# A minibinder for the copper chaperone PCu(A)C

The target was the copper chaperone PCu(A)C from *Asticcacaulis*.

Target sequence: MKAAAVLALSLLALAACGKAEHHTTVASTSNVNGVITNTKVLMTDYAMRAALGNNPNTAAYVTIKNGGDKPEKLLSAACACAAKATFHEMTMKDGVMSMSEKTDGFEIKPGETLVLAPGGNHIMLEGLTDRPAEGQTVNVTLTFDGAGPVTLGMPVSNAPLAKTGTSEDHAH

Starting binder sequence: MKTKERQVKEFNGIIIEVVHNFRTNIFRLKAFDKKGNQLVKPMLVKVNPKDHITAEEFLVVFYEEVLRQLQ

This is the structural model for those sequences.
Amino acid sequence: MKAAAVLALSLLALAACGKAEHHTTVASTSNVNGVITNTKVLMTDYAMRAALGNNPNTAAYVTIKNGGDKPEKLLSAACACAAKATFHEMTMKDGVMSMSEKTDGFEIKPGETLVLAPGGNHIMLEGLTDRPAEGQTVNVTLTFDGAGPVTLGMPVSNAPLAKTGTSEDHAH
Amino acid sequence: MKTKERQVKEFNGIIIEVVHNFRTNIFRLKAFDKKGNQLVKPMLVKVNPKDHITAEEFLVVFYEEVLRQLQ
């Protein structure tokens, strides 16, 4: 039997909860008949924002926990919906937000949580070719140096997320 | 030589003003409703010019903050 009923139950659960999405994706040891067998990344609280008018960019968010025993590095993101994806780092100093491109990616130590969230560090999707609309699911592939490529089905939504980038990077 | 640039955009009844001051390299973003009421505290953003980050990218980030505050 097809998993269609399971997908419908998942959608109903999201609607019934009425709070930030608890989408969980675990990338583990599937590539790992060798050295990387102990890699494990848990991805939660992920979403993409709907395209904003004719703006060629949109943002995407994800919280990533390194549940493995080795450092991971988030190297890149990609989406067929856009010409490229970049990571932005956000900091605040003296009432002025500083936004810069994080070209070398993000290191995530064992047990550490990386938070890419509204108001903080984020993924910028640039040169949108398929414009995300509320209610769609759009695939984004995150590439880690240990866990390799991981594809997330990101819901496209402007609903509030459980996490913001204005606090610590350790979330449970 | 231009010392600043101003753009105004509207999305879903929210009016966003972006002013780029070329002397300070600071972007100032403000949001208003159609009645002219300011919706959120202005955002000031500084960018290293070499990062190739555009005003259109700041619009995405600021619109996100507006939605977050309006709930």

All structures and effects on binding described here are a model's predictions, plausible perhaps, but not measured.

## The helix and the pairing strand

The first candidate carried Val61→Thr and Tyr63→Leu in the binder's helix, where Val61 had rested against the target's Met99 and Tyr63 against its Leu52. The pair was expected to reduce affinity sharply, and no reliable binding arrangement emerged. A hydroxyl beside methionine and the loss of an aromatic ring could each have weakened a nonpolar contact. The starting design remained the current lead.

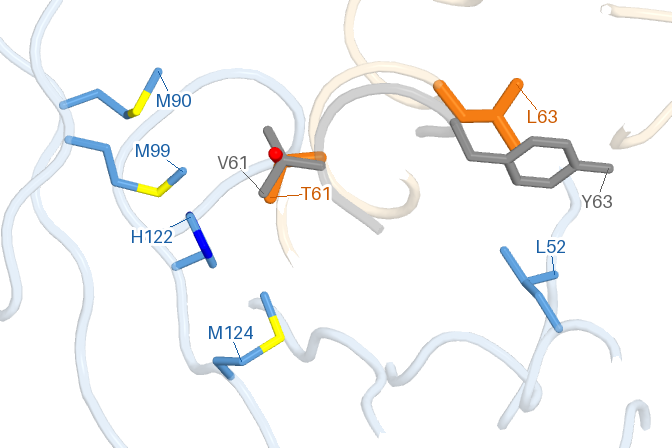
Val61→Thr and Tyr63→Leu near target Leu52, Met99 and Met124, with old side chains in gray, new ones in orange and target residues in blue. These views use one predicted model apiece and draw its polar contacts as dashes; the description keeps to bonds found in a majority of the models.

Next, Leu44→Met was combined with Glu64→Met. Leu44, on the binder's fourth strand, touched target Val96 and paired its backbone with target Met97. Glu64, on the helix, formed a salt bridge with the target's Arg49 and met its Tyr61 and Pro118. Predicted affinity fell steeply, and the binder could not be placed with confidence. Loss of the salt bridge was a plausible cause, although the strand mutation may have contributed.

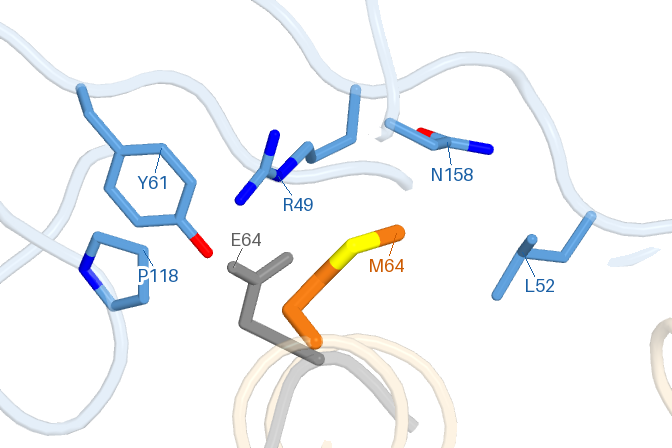
Glu64→Met beside target Arg49, Tyr61 and Pro118.

Glu57→Arg reversed the charge of a helix residue that lay against the target's Asn57, Met124 and similarly charged Glu126. The mutation was expected to reduce affinity. Arginine did form a salt bridge with Glu126 and reached target His88, but binder Ile53 lost its own contact with that histidine. The long side chain may have disturbed neighboring packing at a cost greater than the ion pair repaid.

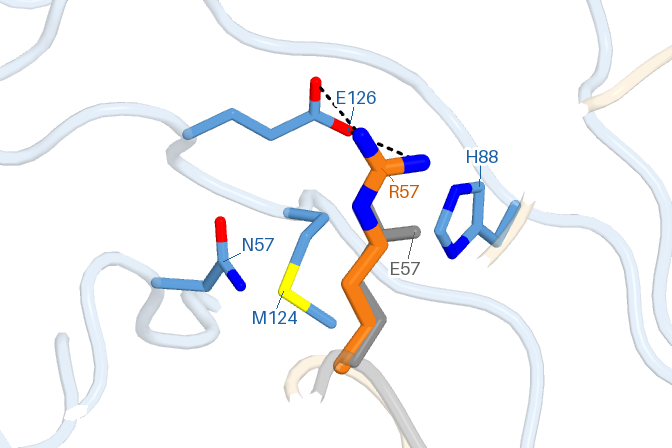
Glu57→Arg among target Asn57, His88, Met124 and Glu126.

Leu44→Pro altered the strand beside target Val96 and Met97, while Glu56→Tyr replaced a helix residue that touched target Pro56 and made a backbone hydrogen bond to target Asn55. Weaker binding was predicted. Both positions nevertheless kept their contacts, and the tyrosine also leaned on Asn55. The contacts did not explain the loss, though proline's restricted backbone is often awkward in a strand.

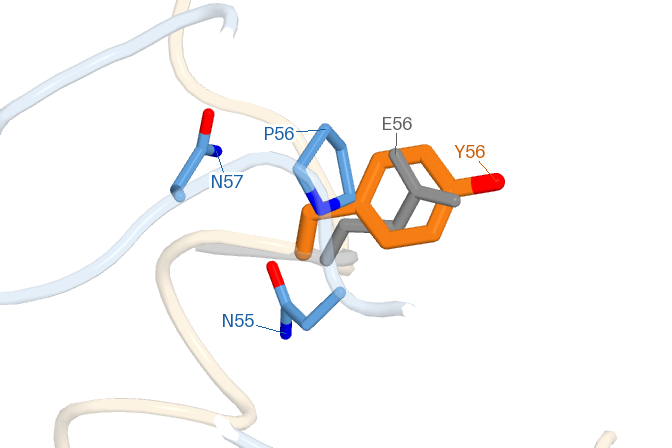
Glu56→Tyr next to target Asn55, Pro56 and Asn57.

The same two binder positions, facing target Val96 and Pro56 respectively, were then varied as Leu44→Tyr and Glu56→Val. This candidate was expected to reduce affinity greatly, and it yielded no dependable model of the complex. Tyrosine may have crowded the paired strands, or valine may have unsettled the helix.

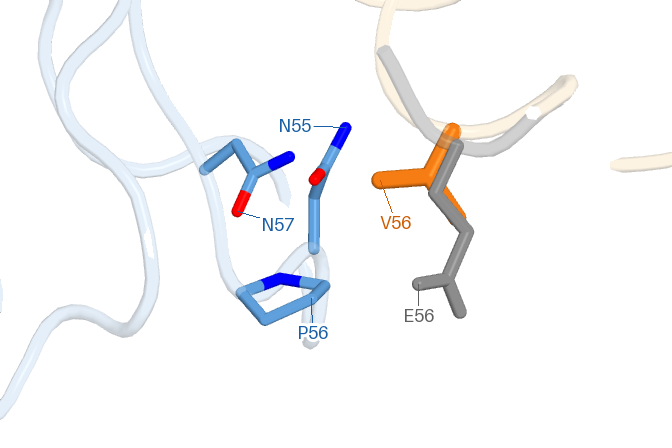
Glu56→Val with target Asn55, Pro56 and Asn57.

## The loop and the early turns of the helix

Phe11→Leu and Asp51→Val changed a residue on the binder's first strand that met target Leu52 and a loop residue that met target Ser100. A large drop in predicted affinity followed, leaving the bound position uncertain. Poorer cover of Leu52 and the loss of a polar loop side chain were both possible reasons.

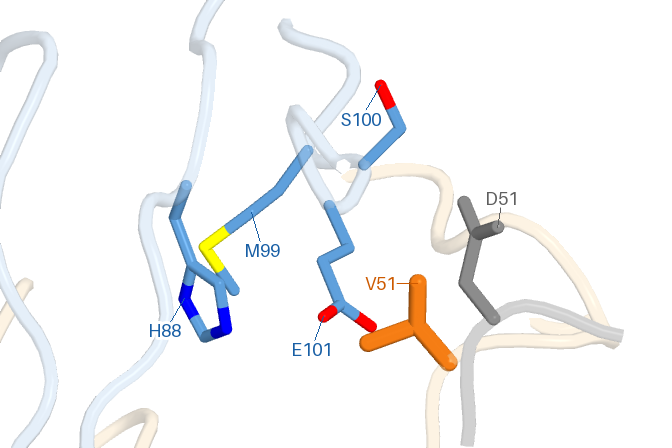
Asp51→Val near target His88, Met99, Ser100 and Glu101.

Glu56→Asp shortened the helix side chain beside target Asn55 and Pro56, and Leu59→Ile reshaped one that only grazed target Leu52 and Asn55. Together they were expected to enhance affinity, and this candidate became the current lead. Asp56 retained the backbone hydrogen bond and now nestled against Asn55 as well as Pro56, while Ile59 stayed peripheral. The shorter acid may have fitted this target loop more closely, but neither mutation was tested alone.

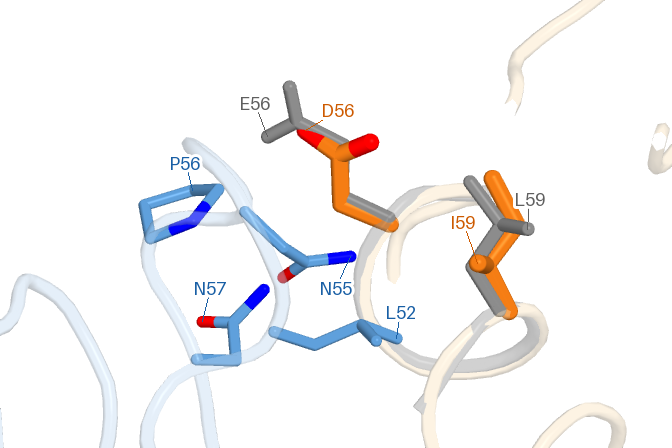
Glu56→Asp and Leu59→Ile alongside target Leu52, Asn55 and Pro56.

Asp51→Leu came next. In the current lead, this loop aspartate touched the target's Ser100 and Glu101 and hydrogen-bonded to the backbone of Glu101, despite their like charges. The replacement was expected to reduce affinity. Leucine kept only the Ser100 contact, binder Lys46 lost its backbone bond to target Met99, and binder Ile53 parted from target His88. The aspartate's hydrogen bond probably helped hold both the loop and the adjoining strand in place.

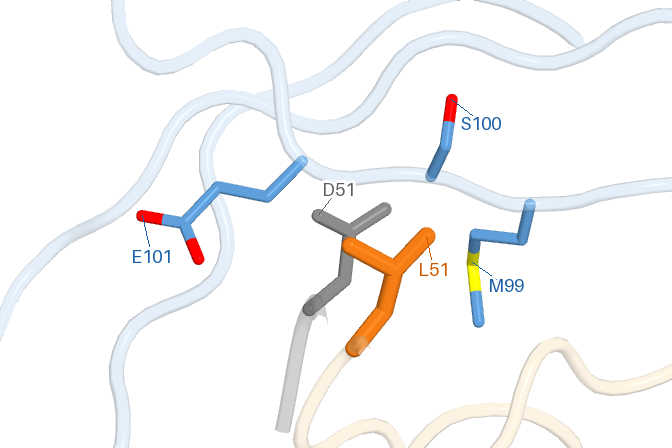
Asp51→Leu beside target Met99, Ser100 and Glu101.

## The helix face and its flanks

Val45→Ile and Val60→Ile each added a carbon. On the binder's fourth strand, Val45 had brushed target Val96, Met97 and Met99; on its helix, Val60 had sat against target Asn57, Thr58 and Met124. Computed affinity rose, and both mutations passed into the current lead. Ile60 additionally reached target Asn55, Ile45 remained in light contact, and binder Leu67 gained target Pro160. Fuller packing was a reasonable explanation, though the share of each mutation was unknown.

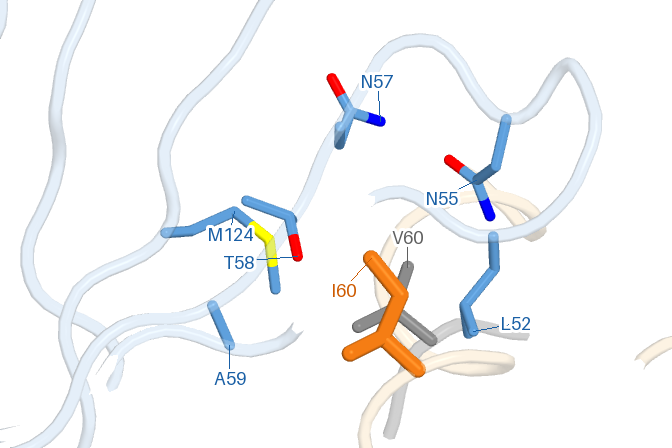
Val60→Ile among target Asn55, Asn57, Thr58 and Met124.

Arg68→Gln removed a charge late in the helix, where arginine had no consistent partner on the target. Affinity was expected to stay about the same, so the mutation was not kept. Glutamine hydrogen-bonded to the backbone of target Leu161 and touched target Lys163. Such a bond at the rim may do little more than replace one to water.

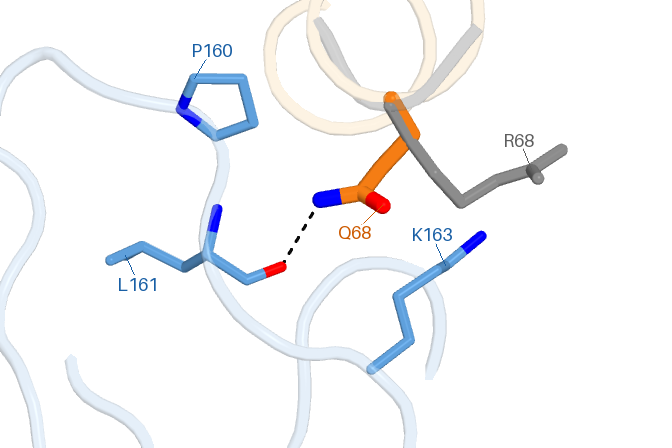
Arg68→Gln near target Pro160, Leu161 and Lys163.

Phe58→Thr put a small polar residue on the helix where an aromatic ring had leaned on target Met99. It was expected to enhance affinity and was carried forward into the current lead. Threonine itself scarcely reached Met99, but binder Ile45 now met that methionine, and binder Ile60 added target Leu52 and Ala59. Although contacts with target Gly53 and His88 were lost elsewhere, removing the ring seemed to let the strand and helix settle more closely.

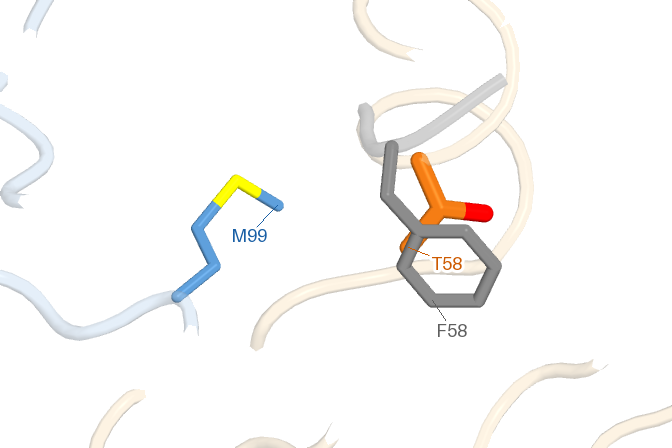
Phe58→Thr beside target Met99.

Another candidate joined Asp51→Ile, at the loop's hydrogen bond to target Glu101, with Ile60→Tyr, in the patch formed by target Leu52, Asn55, Asn57, Thr58, Ala59 and Met124. The predicted loss of affinity was large. Ile51 touched Glu101 without the hydrogen bond. Tyr60 bonded to the target's Thr58 and reached its Arg49, but left Asn55, Asn57 and Met124. The ring was perhaps too large for this site, though the loop mutation could also have been costly.

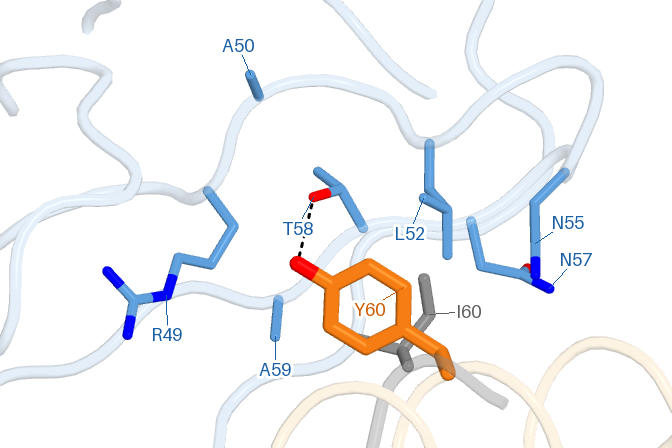
Ile60→Tyr with target Arg49, Leu52, Thr58 and Ala59.

Phe27→His, at a third-strand position with no lasting target contact, was paired with Ile60→Val in that same patch. Little change in affinity was predicted, and the current lead stood. Valine gave up target Leu52 and Asn55 but kept the other partners. Unless the histidine masked a loss, either branched residue served here, which cautioned against crediting the earlier gain to Ile60 alone.

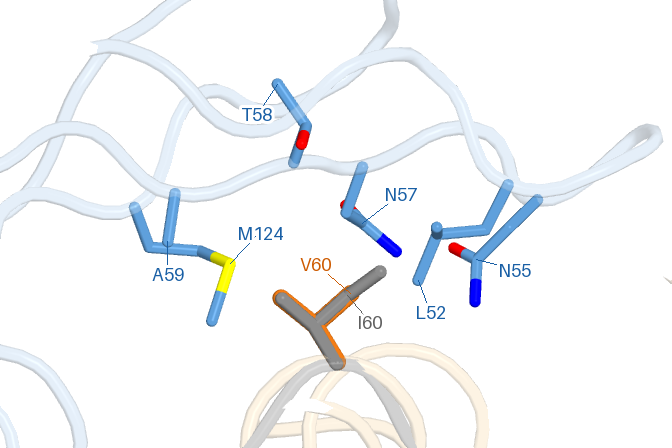
Ile60→Val among target Leu52, Asn55, Ala59 and Met124.

Glu57→Pro and Ile59→Lys both fell within the helix, where Glu57 contacted target Asn57 and Met124 and Ile59 skimmed target Asn55. They were expected to reduce affinity severely, and no trustworthy placement was found. Proline lacks a backbone amide hydrogen and may have distorted the helix, but a penalty from the lysine could not be excluded.

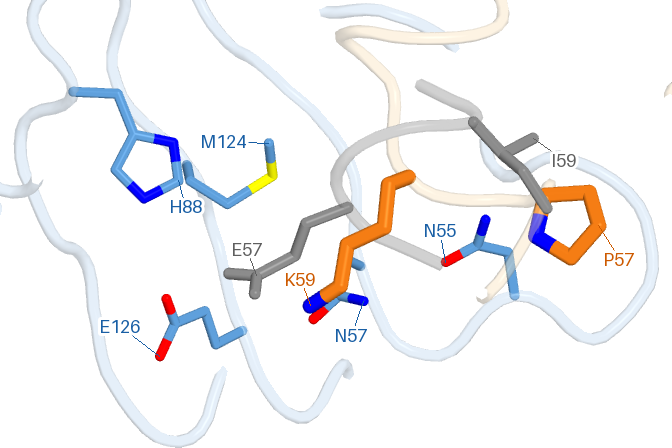
Glu57→Pro and Ile59→Lys, laid onto the earlier design's pose, near target Asn55, Asn57 and Met124.

Asp51→Asn neutralized the loop residue bonded to target Glu101, while Tyr63→Phe removed a hydroxyl from the helix ring lying against target Arg49 and Leu52. Modelled affinity was essentially unchanged, and neither mutation was adopted. Asn51 preserved the hydrogen bond, and Phe63 kept Leu52 while losing Arg49. Hydrogen bonding thus appeared to matter more than charge at binder position 51.

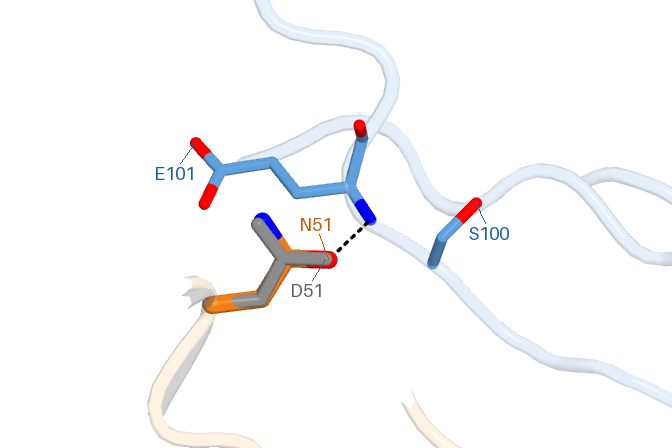
Asp51→Asn next to target Ser100 and Glu101.

## The two ends of the helix

Glu57→Ile was combined with Leu67→Phe. The glutamate had touched target Asn57 and Met124, close to the target's acidic Glu126, and the leucine had touched target Pro160. The pair was expected to leave affinity much as it was and was not retained. Ile57 contacted Asn57, Met124 and Glu126, and Phe67 met target Asn158, while binder Ile53 lost target His88 and Ser100. Lost packing may have offset any relief of charge repulsion.

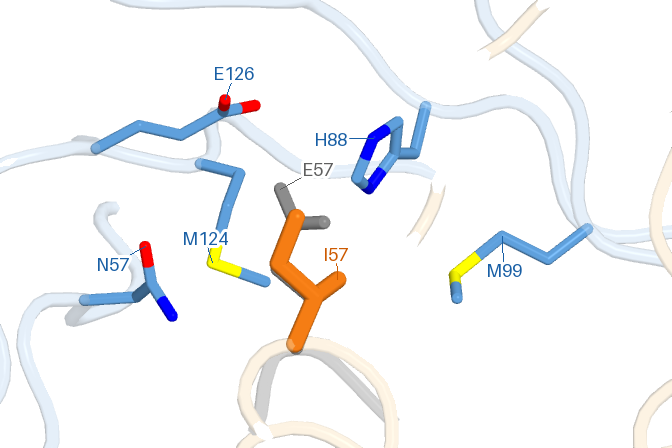
Glu57→Ile among target Asn57, His88, Met124 and Glu126.

Leu67→Phe was also made alone, again replacing the side chain on target Pro160. Predicted affinity held level, and the current lead kept its leucine. The ring now lay on target Ala159, while binder Gln71 lost Pro160 and binder Glu64 gained it. This target loop seemed to accept either nonpolar side chain, and comparison with the preceding pair suggested that Ile57 was roughly neutral too.

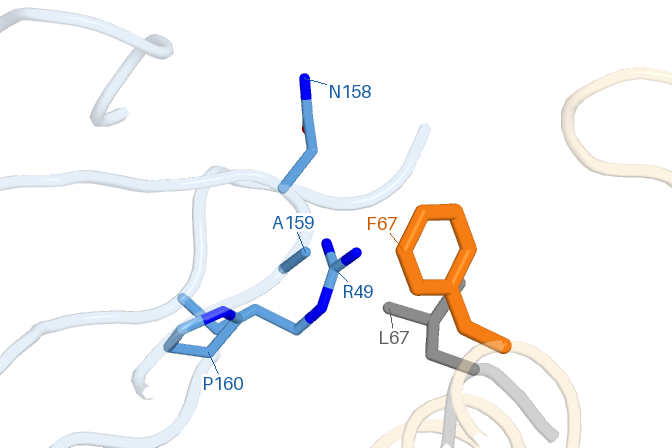
Leu67→Phe near target Asn158, Ala159 and Pro160.

Thr58→Val exchanged a hydroxyl for a methyl group on the helix residue that only just reached target Met99. No appreciable change in affinity was expected, and threonine stayed. Valine made fuller contact with Met99, but binder Ile45 lost that partner and binder Ile60 lost target Leu52 and Ala59. Since predicted affinity survived without those contacts, the earlier gain at position 58 probably owed more to small size than to polarity or any one contact.

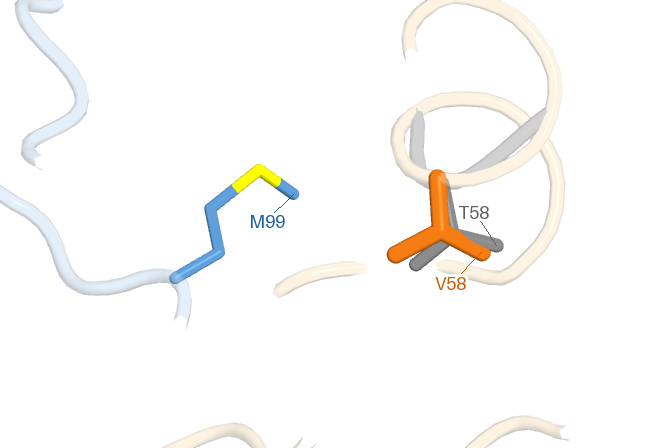
Thr58→Val beside target Met99.

## The whole interface

The best design overall carried Val45→Ile, Glu56→Asp, Phe58→Thr, Leu59→Ile and Val60→Ile, which together were expected to enhance affinity greatly over the start. Its interface was predicted with confidence.

Final binder sequence: MKTKERQVKEFNGIIIEVVHNFRTNIFRLKAFDKKGNQLVKPMLIKVNPKDHITADETIIVFYEEVLRQLQ

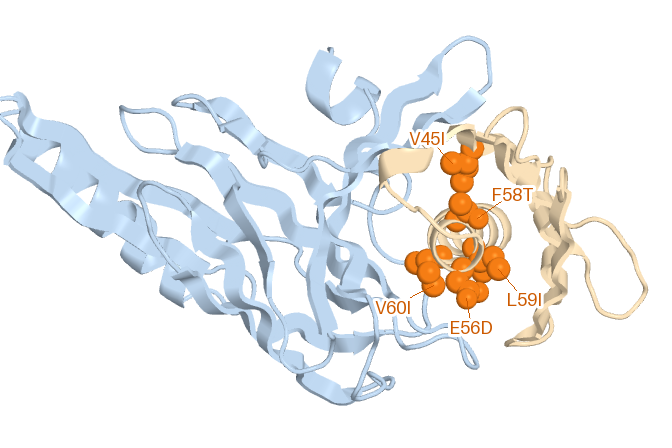
The final complex, with the target in pale blue, the binder in pale orange and side chains that differ from the start as orange spheres.

The predictions favored a binder that paired a strand with the target and laid a helix of mostly compact side chains alongside. Binder Leu44 and Lys46 supplied backbone hydrogen bonds to target Met97 and Met99, while binder Ile45, Ile53 and Val61 gathered around Met99. Nearby, binder position 58 was better served by threonine or valine than by phenylalanine. Position 60 suited isoleucine or valine against target Thr58, Ala59 and Met124, and position 51 suited aspartate or asparagine, which could bond to the backbone of target Glu101. Binder Asp56 and Ile59 were favored as a pair beside target Asn55.

The best design also kept aromatic rings at positions 11 and 63 against target Leu52, and Glu64 bonded to target Arg49 and Tyr61, although none of these binder residues was varied alone. Position 67 accepted leucine or phenylalanine.

The predictions argued against a nonpolar side chain at binder position 51, arginine at 57 and a bulky ring at 58. With less certainty, because the mutations came in pairs, they also disfavored tyrosine at 60, proline at 57, threonine at 61, leucine at 11 or 63, and replacement of Leu44 or Glu64. An added salt bridge or hydrogen bond was not enough in itself to raise predicted affinity.